User: The target is an antitoxin SocA-like Panacea domain-containing protein from the Patescibacteria group: MALPQDKSKYINALLYFIKGCDNEKLGVMKLHKLLYYLDFISYRDRKKTVTGEVYLHLPKGPFASSLQDEIIPIAKKNKVMDHKEDSSEKYGKRNRFRALVEPDMTLFDDYEKELLAYLCKKFKSWKTEQMVAQTHVEAPWVFSEPSKRLRYKDADDISFFESAERC

The starting minibinder is: MSKLFKLLSFLESLNNLLKTIKRRAERNGGFGTKGDPEEYVDALADRFKVVFNDDDDDDDDDDDDAEKLKKIIEEKLQKLISILKIFQ

Predicted starting complex, target first:
Amino acid sequence: MALPQDKSKYINALLYFIKGCDNEKLGVMKLHKLLYYLDFISYRDRKKTVTGEVYLHLPKGPFASSLQDEIIPIAKKNKVMDHKEDSSEKYGKRNRFRALVEPDMTLFDDYEKELLAYLCKKFKSWKTEQMVAQTHVEAPWVFSEPSKRLRYKDADDISFFESAERC
Amino acid sequence: MSKLFKLLSFLESLNNLLKTIKRRAERNGGFGTKGDPEEYVDALADRFKVVFNDDDDDDDDDDDDAEKLKKIIEEKLQKLISILKIFQ
């Protein structure tokens, strides 16, 4: 069963984050923020996104509009990911998502691989609310209207990952 | 140590935001929308306190370096209110 070609890159970025940022802090809300940084930093540097996602201005920061209602269902139907509540007392709370296959990294160029790895390393120890606070002082969220789209042209003030020397 | 890196990341982004607001005010004669500036900054200040007082590590919020960064961040949040009101 093959992933839809136009969703394959998005789903494999998601699988990368699920495996690379895996700890008790990883949930769906943190995935929204990781995808936001992936796409906005890519656009800051190269004027193109990785996933093509549209992000909405919600009270808890940037929200990937198709993640929960389209992308996760496709990934589950294609058996590359599942979504389970972890109720084991031995492990306490666990990652609510599990990657069933390794991400296909041949879909990403060297820049994208570097950015994916950087985001996992930077944010693995961050709580979701810390990432939300960070997004609330960044132009894409600040200069958008509630419930409206974040504008990719506002990505220039995101300072981390090579300090934004690219246009 | 990880608390300091998170505080530095937040401070760097806050400084960039202040610069962006000033730059946009010079070019467009106004700040974009955020609704009520005091509501926005109050919510941000509350979230900042929760984020940096409740870390997973053994880092304490009484660290001298962390306390200095928190004070600087609080001063810049007050400046943000003032700037947003000017361009409202």

Where do they meet?

Model: The site includes a helical stretch of the target carrying Q130, A133 and V137, nearby V142 and F143, and flanking residues such as W126 and D157. Every structure and binding outcome here is a computer prediction, not a measurement.

User: If we swap in R24I and K34F, does the binder hold on any differently?

Model: Yes, its predicted hold is far weaker, with no reliable placement. Binder R24, in the first helix, lies against target F143 and pairs with D154. Isoleucine cannot form that salt bridge, which may matter, though the loop replacement K34F comes along too.

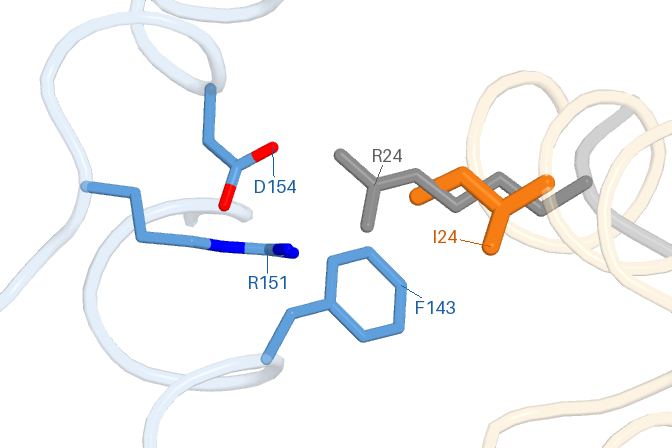
R24I near target F143, R151 and D154, with the old side chain gray, the new one orange and target residues blue. Each close-up shows one of several predicted models, with close polar atoms joined by dashes; a bond that most other predictions lack is treated as absent in the text.

User: Would the F10D, R24M mutant bind less well than the running best?

Model: Yes, far less well in the prediction, and its position is uncertain. Aspartate puts a charge where binder F10 covers nonpolar target A133 and V137, while methionine gives up the salt bridge to target D154. Either could hurt.

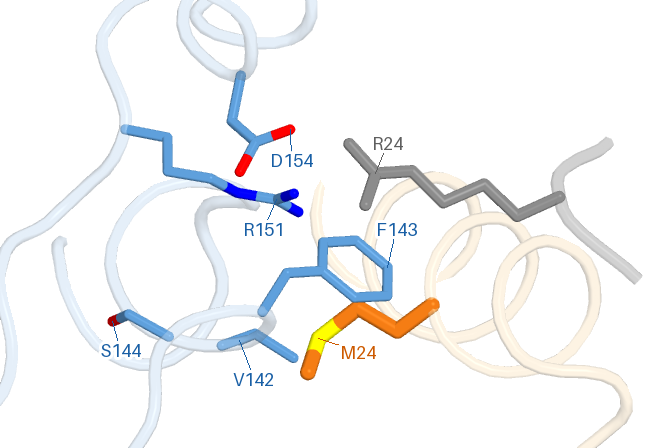
R24M, overlaid on the earlier pose, with target F143, R151 and D154.

User: Weaker or stronger: the binder with F10L, L14I and L44Y?

Model: Weaker, as modelled. Binder L10 loses the ring's contacts with target A133 and V137. I14 now meets V137, and Y44, in the second helix, hydrogen-bonds to A133's backbone, but these gains apparently do not compensate.

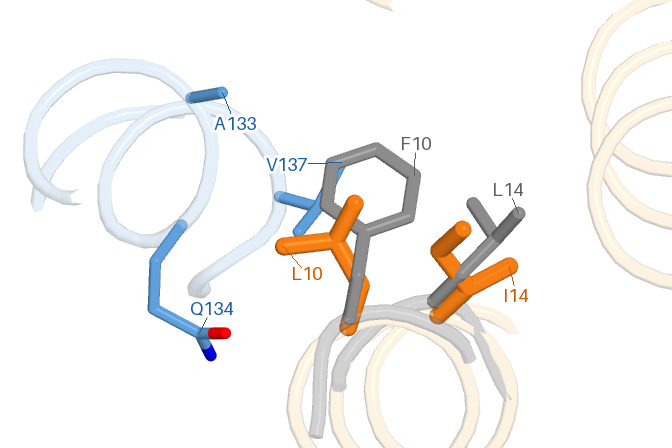
F10L and L14I beside target A133, Q134 and V137.

User: Do K34Q, Y40F and D55H change the hold?

Model: Not really; the prediction is about the same. Binder F40 trades tyrosine's hydrogen bond to the backbone of target H136 for packing against V142, suggesting the hydroxyl is dispensable. Q34 only grazes target E145, and H55 makes no lasting contact.

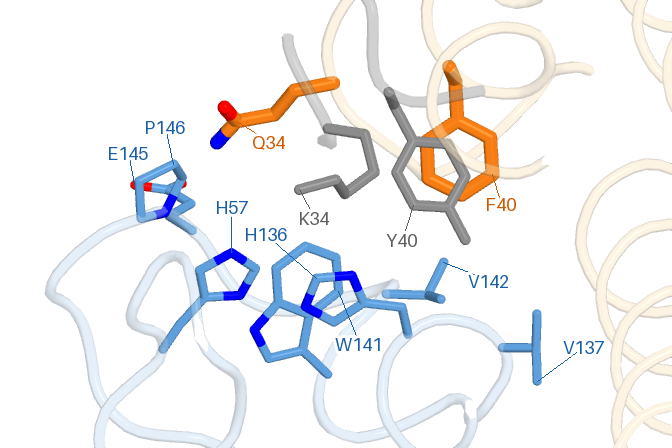
Y40F and K34Q with target H136, V142 and E145.

User: Would the K6I, R47Q mutant bind less well?

Model: No, it is predicted to bind better and becomes the running best. Binder I6 gives up lysine's hydrogen bonds but still rests on target W126 and Q130, a plausible home for a nonpolar side chain. Q47 leaves target V132, keeps A133 and gains a hydrogen bond to H136. Either replacement could be responsible.

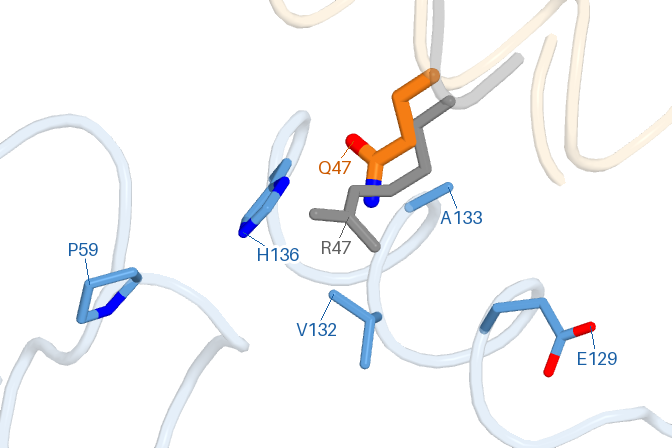
R47Q with target V132, A133 and H136.

User: Weaker or stronger with R23K, V51L and D54Q?

Model: Much weaker, by prediction. The binder loses its salt bridges from R23 to target D157 and from D54 to target K127, even though K23 remains positive. L51 shifts from target E129 toward A133. The lost charge pairs are possible causes.

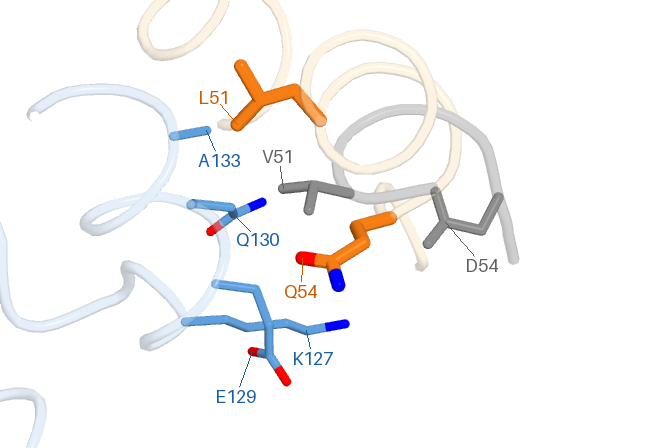
V51L and D54Q with target K127, E129, Q130 and A133.

User: If we swap in S9T, G35Y and D61E, is the hold any different?

Model: Yes, the computed hold improves, and all three are carried forward. Binder T9 loses serine's bonds to target Q134, but keeps the one to K122 and nestles against W126 and F160, perhaps helped by its extra methyl. Y35 gives the loop a ring against target V142 and a hydrogen bond to that residue's backbone. E61 stays clear of the target.

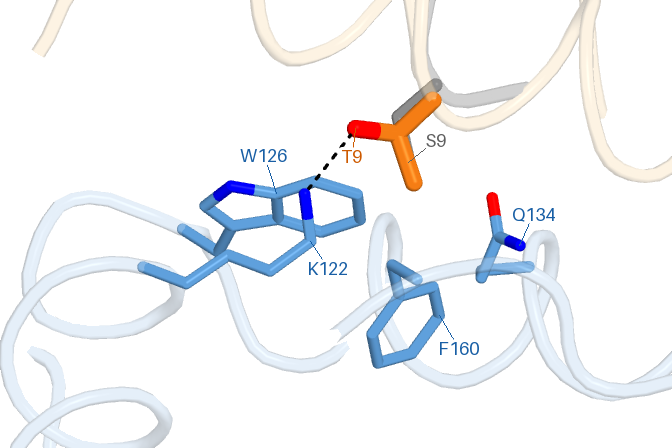
S9T among target K122, W126, Q134 and F160.

User: Would F10L, E12I and L17W bind less well than the running best?

Model: Yes, far less well as predicted, with no dependable binding position. Binder L17 sits against target V137, V142 and F143, where tryptophan may be too bulky. The mutant also removes the F10 ring and the E12 side chain that hydrogen-bonds to target S159.

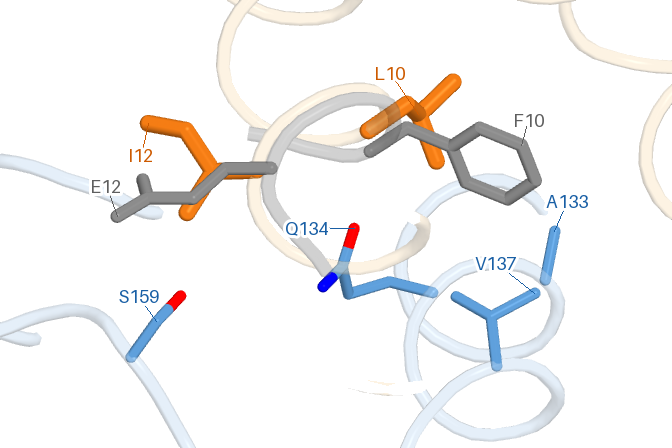
F10L and E12I, overlaid on the earlier pose, with target A133, Q134, V137 and S159.

User: Weaker or stronger with F10L and Q47K?

Model: Much weaker in the model. Binder L10 again falls short of target V137, suggesting leucine is too small here. K47 lies along target V132, A133 and H136 but lacks glutamine's hydrogen bond, so it may share the blame.

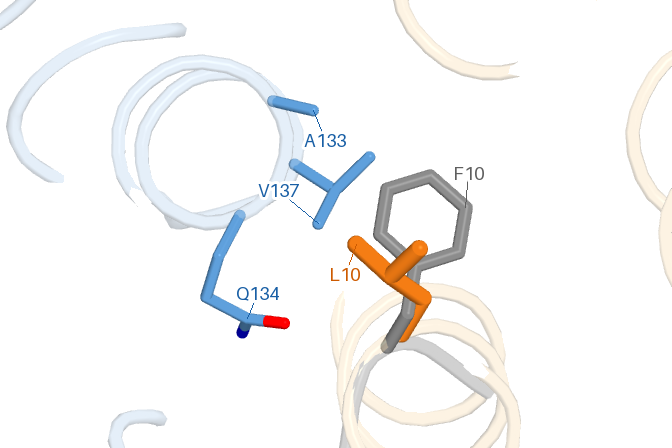
F10L with target A133, Q134 and V137.

User: Does the binder hold on differently with Q47Y and F52V?

Model: Yes, the predicted hold drops sharply. Binder Y47 exchanges the hydrogen bond to target H136 for one to the backbone of target P59. V52 no longer reaches target Q130 and A133, which phenylalanine covers, so lost packing may contribute.

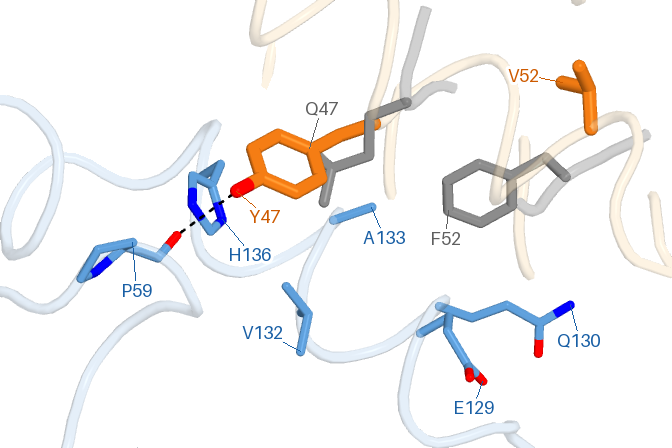
Q47Y and F52V with target P59, Q130, A133 and H136.

User: Would the T33M, K34Y mutant bind less well?

Model: No, it is expected to bind better and becomes the running best. Where binder K34 merely brushes target E145, Y34 lies across F143, S144 and E145. Its neighbour Y35 also gains target H57 and P146. M33 only skims target V142, so the added ring is the likelier cause, though it is not tested alone.

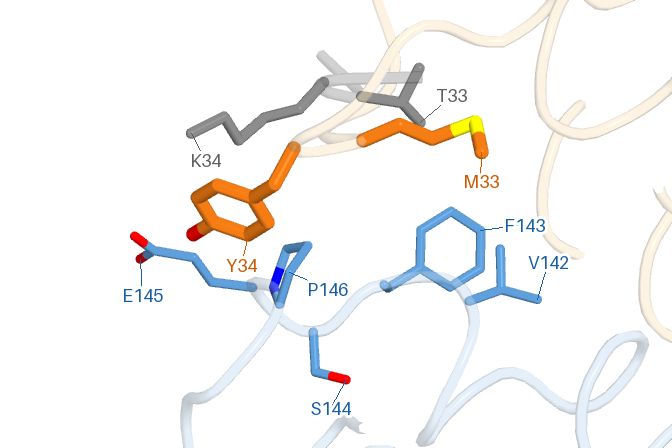
K34Y and T33M along target V142 to P146.

User: Weaker or stronger with E12R, R23Y and Y40H?

Model: Weaker, the model predicts. Binder R12 loses the hydrogen bond to target S159, and Y23 loses the salt bridge to D157. H40 gives up tyrosine's contacts with target H136, W141 and V142. Each loss could contribute.

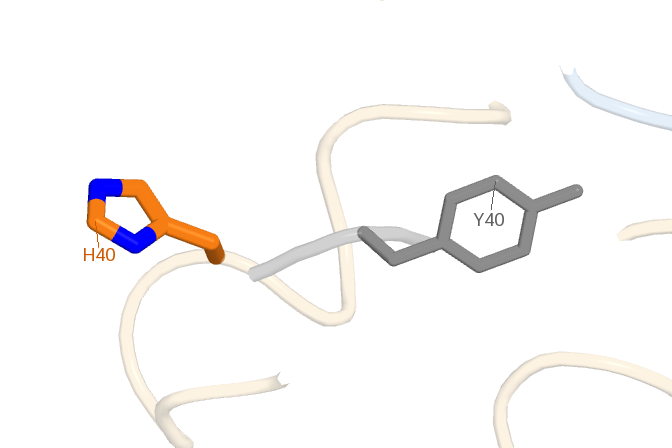
Y40H, with the old binder overlaid on the new pose and no target residue near enough to draw.

User: If we swap in T9P and L17N, does the hold change?

Model: Yes, predicted binding falls steeply, and no trustworthy complex emerges. Proline may distort the binder's first helix and lacks T9's hydroxyl for target K122. Asparagine puts a polar amide against nonpolar target V137, V142 and F143.

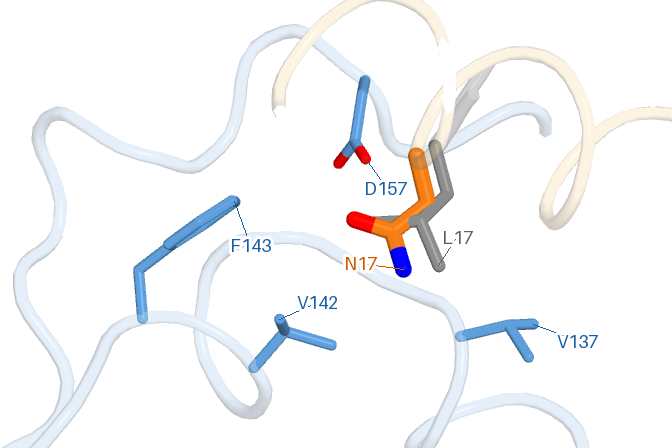
L17N with target V137, V142, F143 and D157.

User: Would D54S and D64E bind less well than the running best?

Model: No, about as well by prediction, so neither is kept. Binder D54 has no persistent target contact in the running best, and S54's new hydrogen bond to target K127 brings no evident gain. Position 64 stays off the interface.

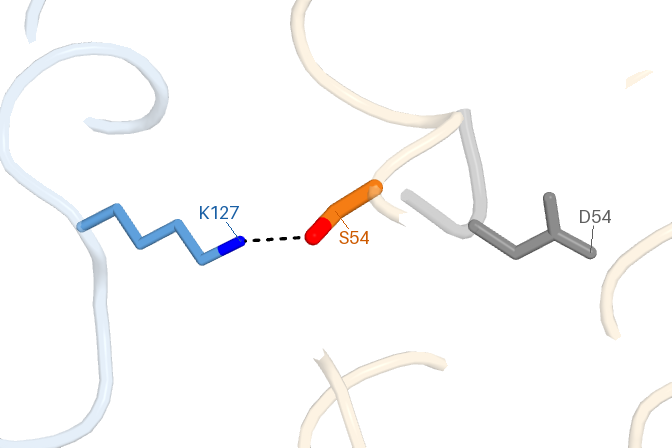
D54S beside target K127, with the old binder overlaid on the new pose.

User: Weaker or stronger with F10Y, T20V and V51L?

Model: Neither, as computed. Binder Y10 keeps a ring on target A133 and V137. V20 loses a hydrogen bond but still touches target F143 and D157, and L51 keeps target E129. Its tolerance here suggests that V51L alone does not explain the earlier drop alongside R23K and D54Q.

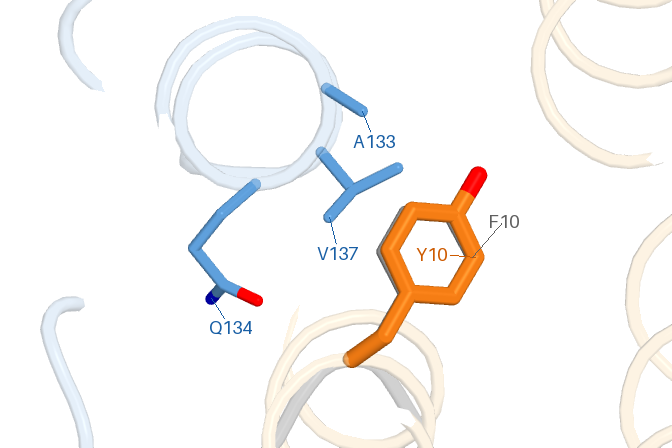
F10Y with target A133, Q134 and V137.

User: Do L14P, L44E and V51F alter the hold?

Model: Yes, it is predicted to be far weaker, without a credible pose. Proline may disrupt the binder's first helix, and glutamate brings a charge to where L44 meets target V137. F51 adds bulk where valine rests on target E129 and Q130.

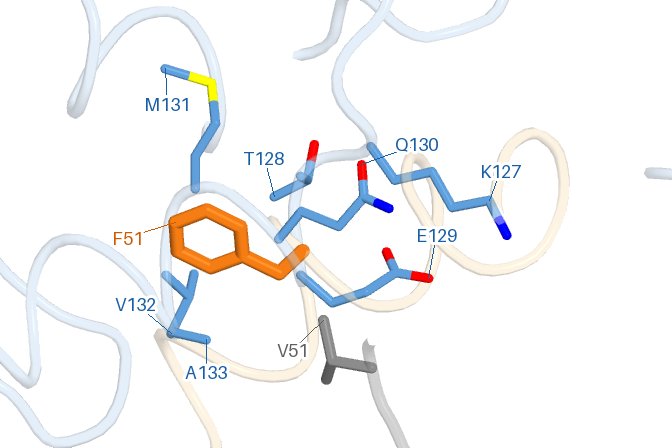
V51F, overlaid on the earlier pose, with target K127 to A133.

User: Would the I6M, L17E, R24E mutant bind less well?

Model: Yes, far less well in the prediction, and its placement is unresolved. Binder E17 puts a charge at the target's V137, V142 and F143 patch, and E24 could repel target D154. These may obscure any effect of M6 near target W126.

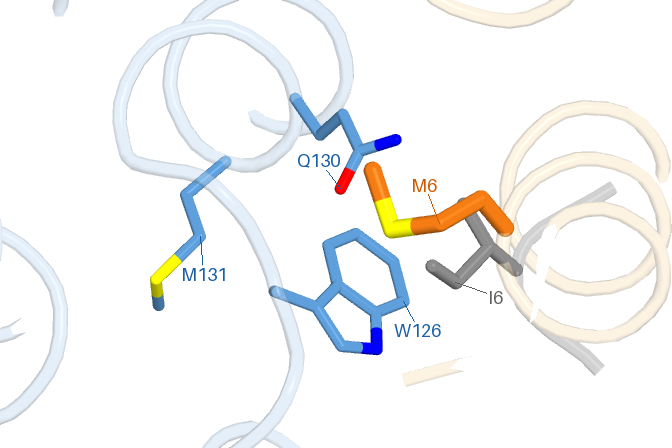
I6M, overlaid on the earlier pose, with target W126, Q130 and M131.

User: Which design is best overall?

Model: The one combining K6I, S9T, T33M, K34Y, G35Y, R47Q and D61E. It has a confidently modelled interface and is predicted to bind far better than the start: MSKLFILLTFLESLNNLLKTIKRRAERNGGFGMYYDPEEYVDALADQFKVVFNDDDDDDDEDDDDAEKLKKIIEEKLQKLISILKIFQ

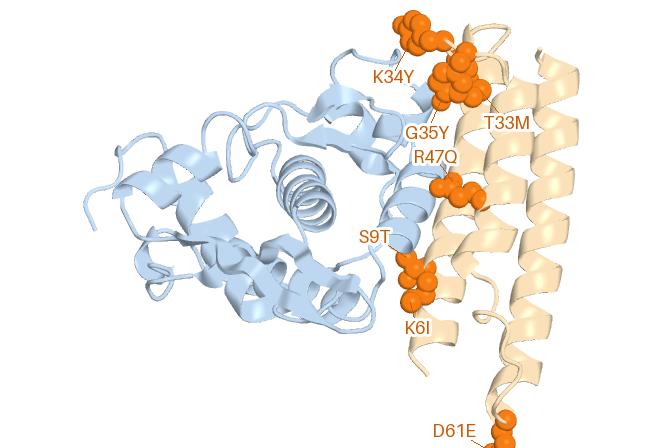
The final complex, with the target pale blue, the binder pale orange and side chains that differ from the start as orange spheres.

User: What does this target want from a binder?

Model: The predictions favor a nonpolar core: an aromatic ring at binder position 10 over target A133 and V137, with L17, L44 and F52 covering that surface and its neighbours. At one end they favor I6 and T9 against target W126, and at the other, loop tyrosines 34 and 35 along target V142 to P146. Position 40 accepts tyrosine or phenylalanine.

Around this core, they favor binder Q47 bonding to target H136, E12 to S159, and R23 and R24 pairing with D157 and D154. They disfavor charged or polar side chains in the core, leucine at 10, tryptophan at 17, proline in the first helix and loss of those arginines. Because every mutant combines replacements, each single-position preference is an inference.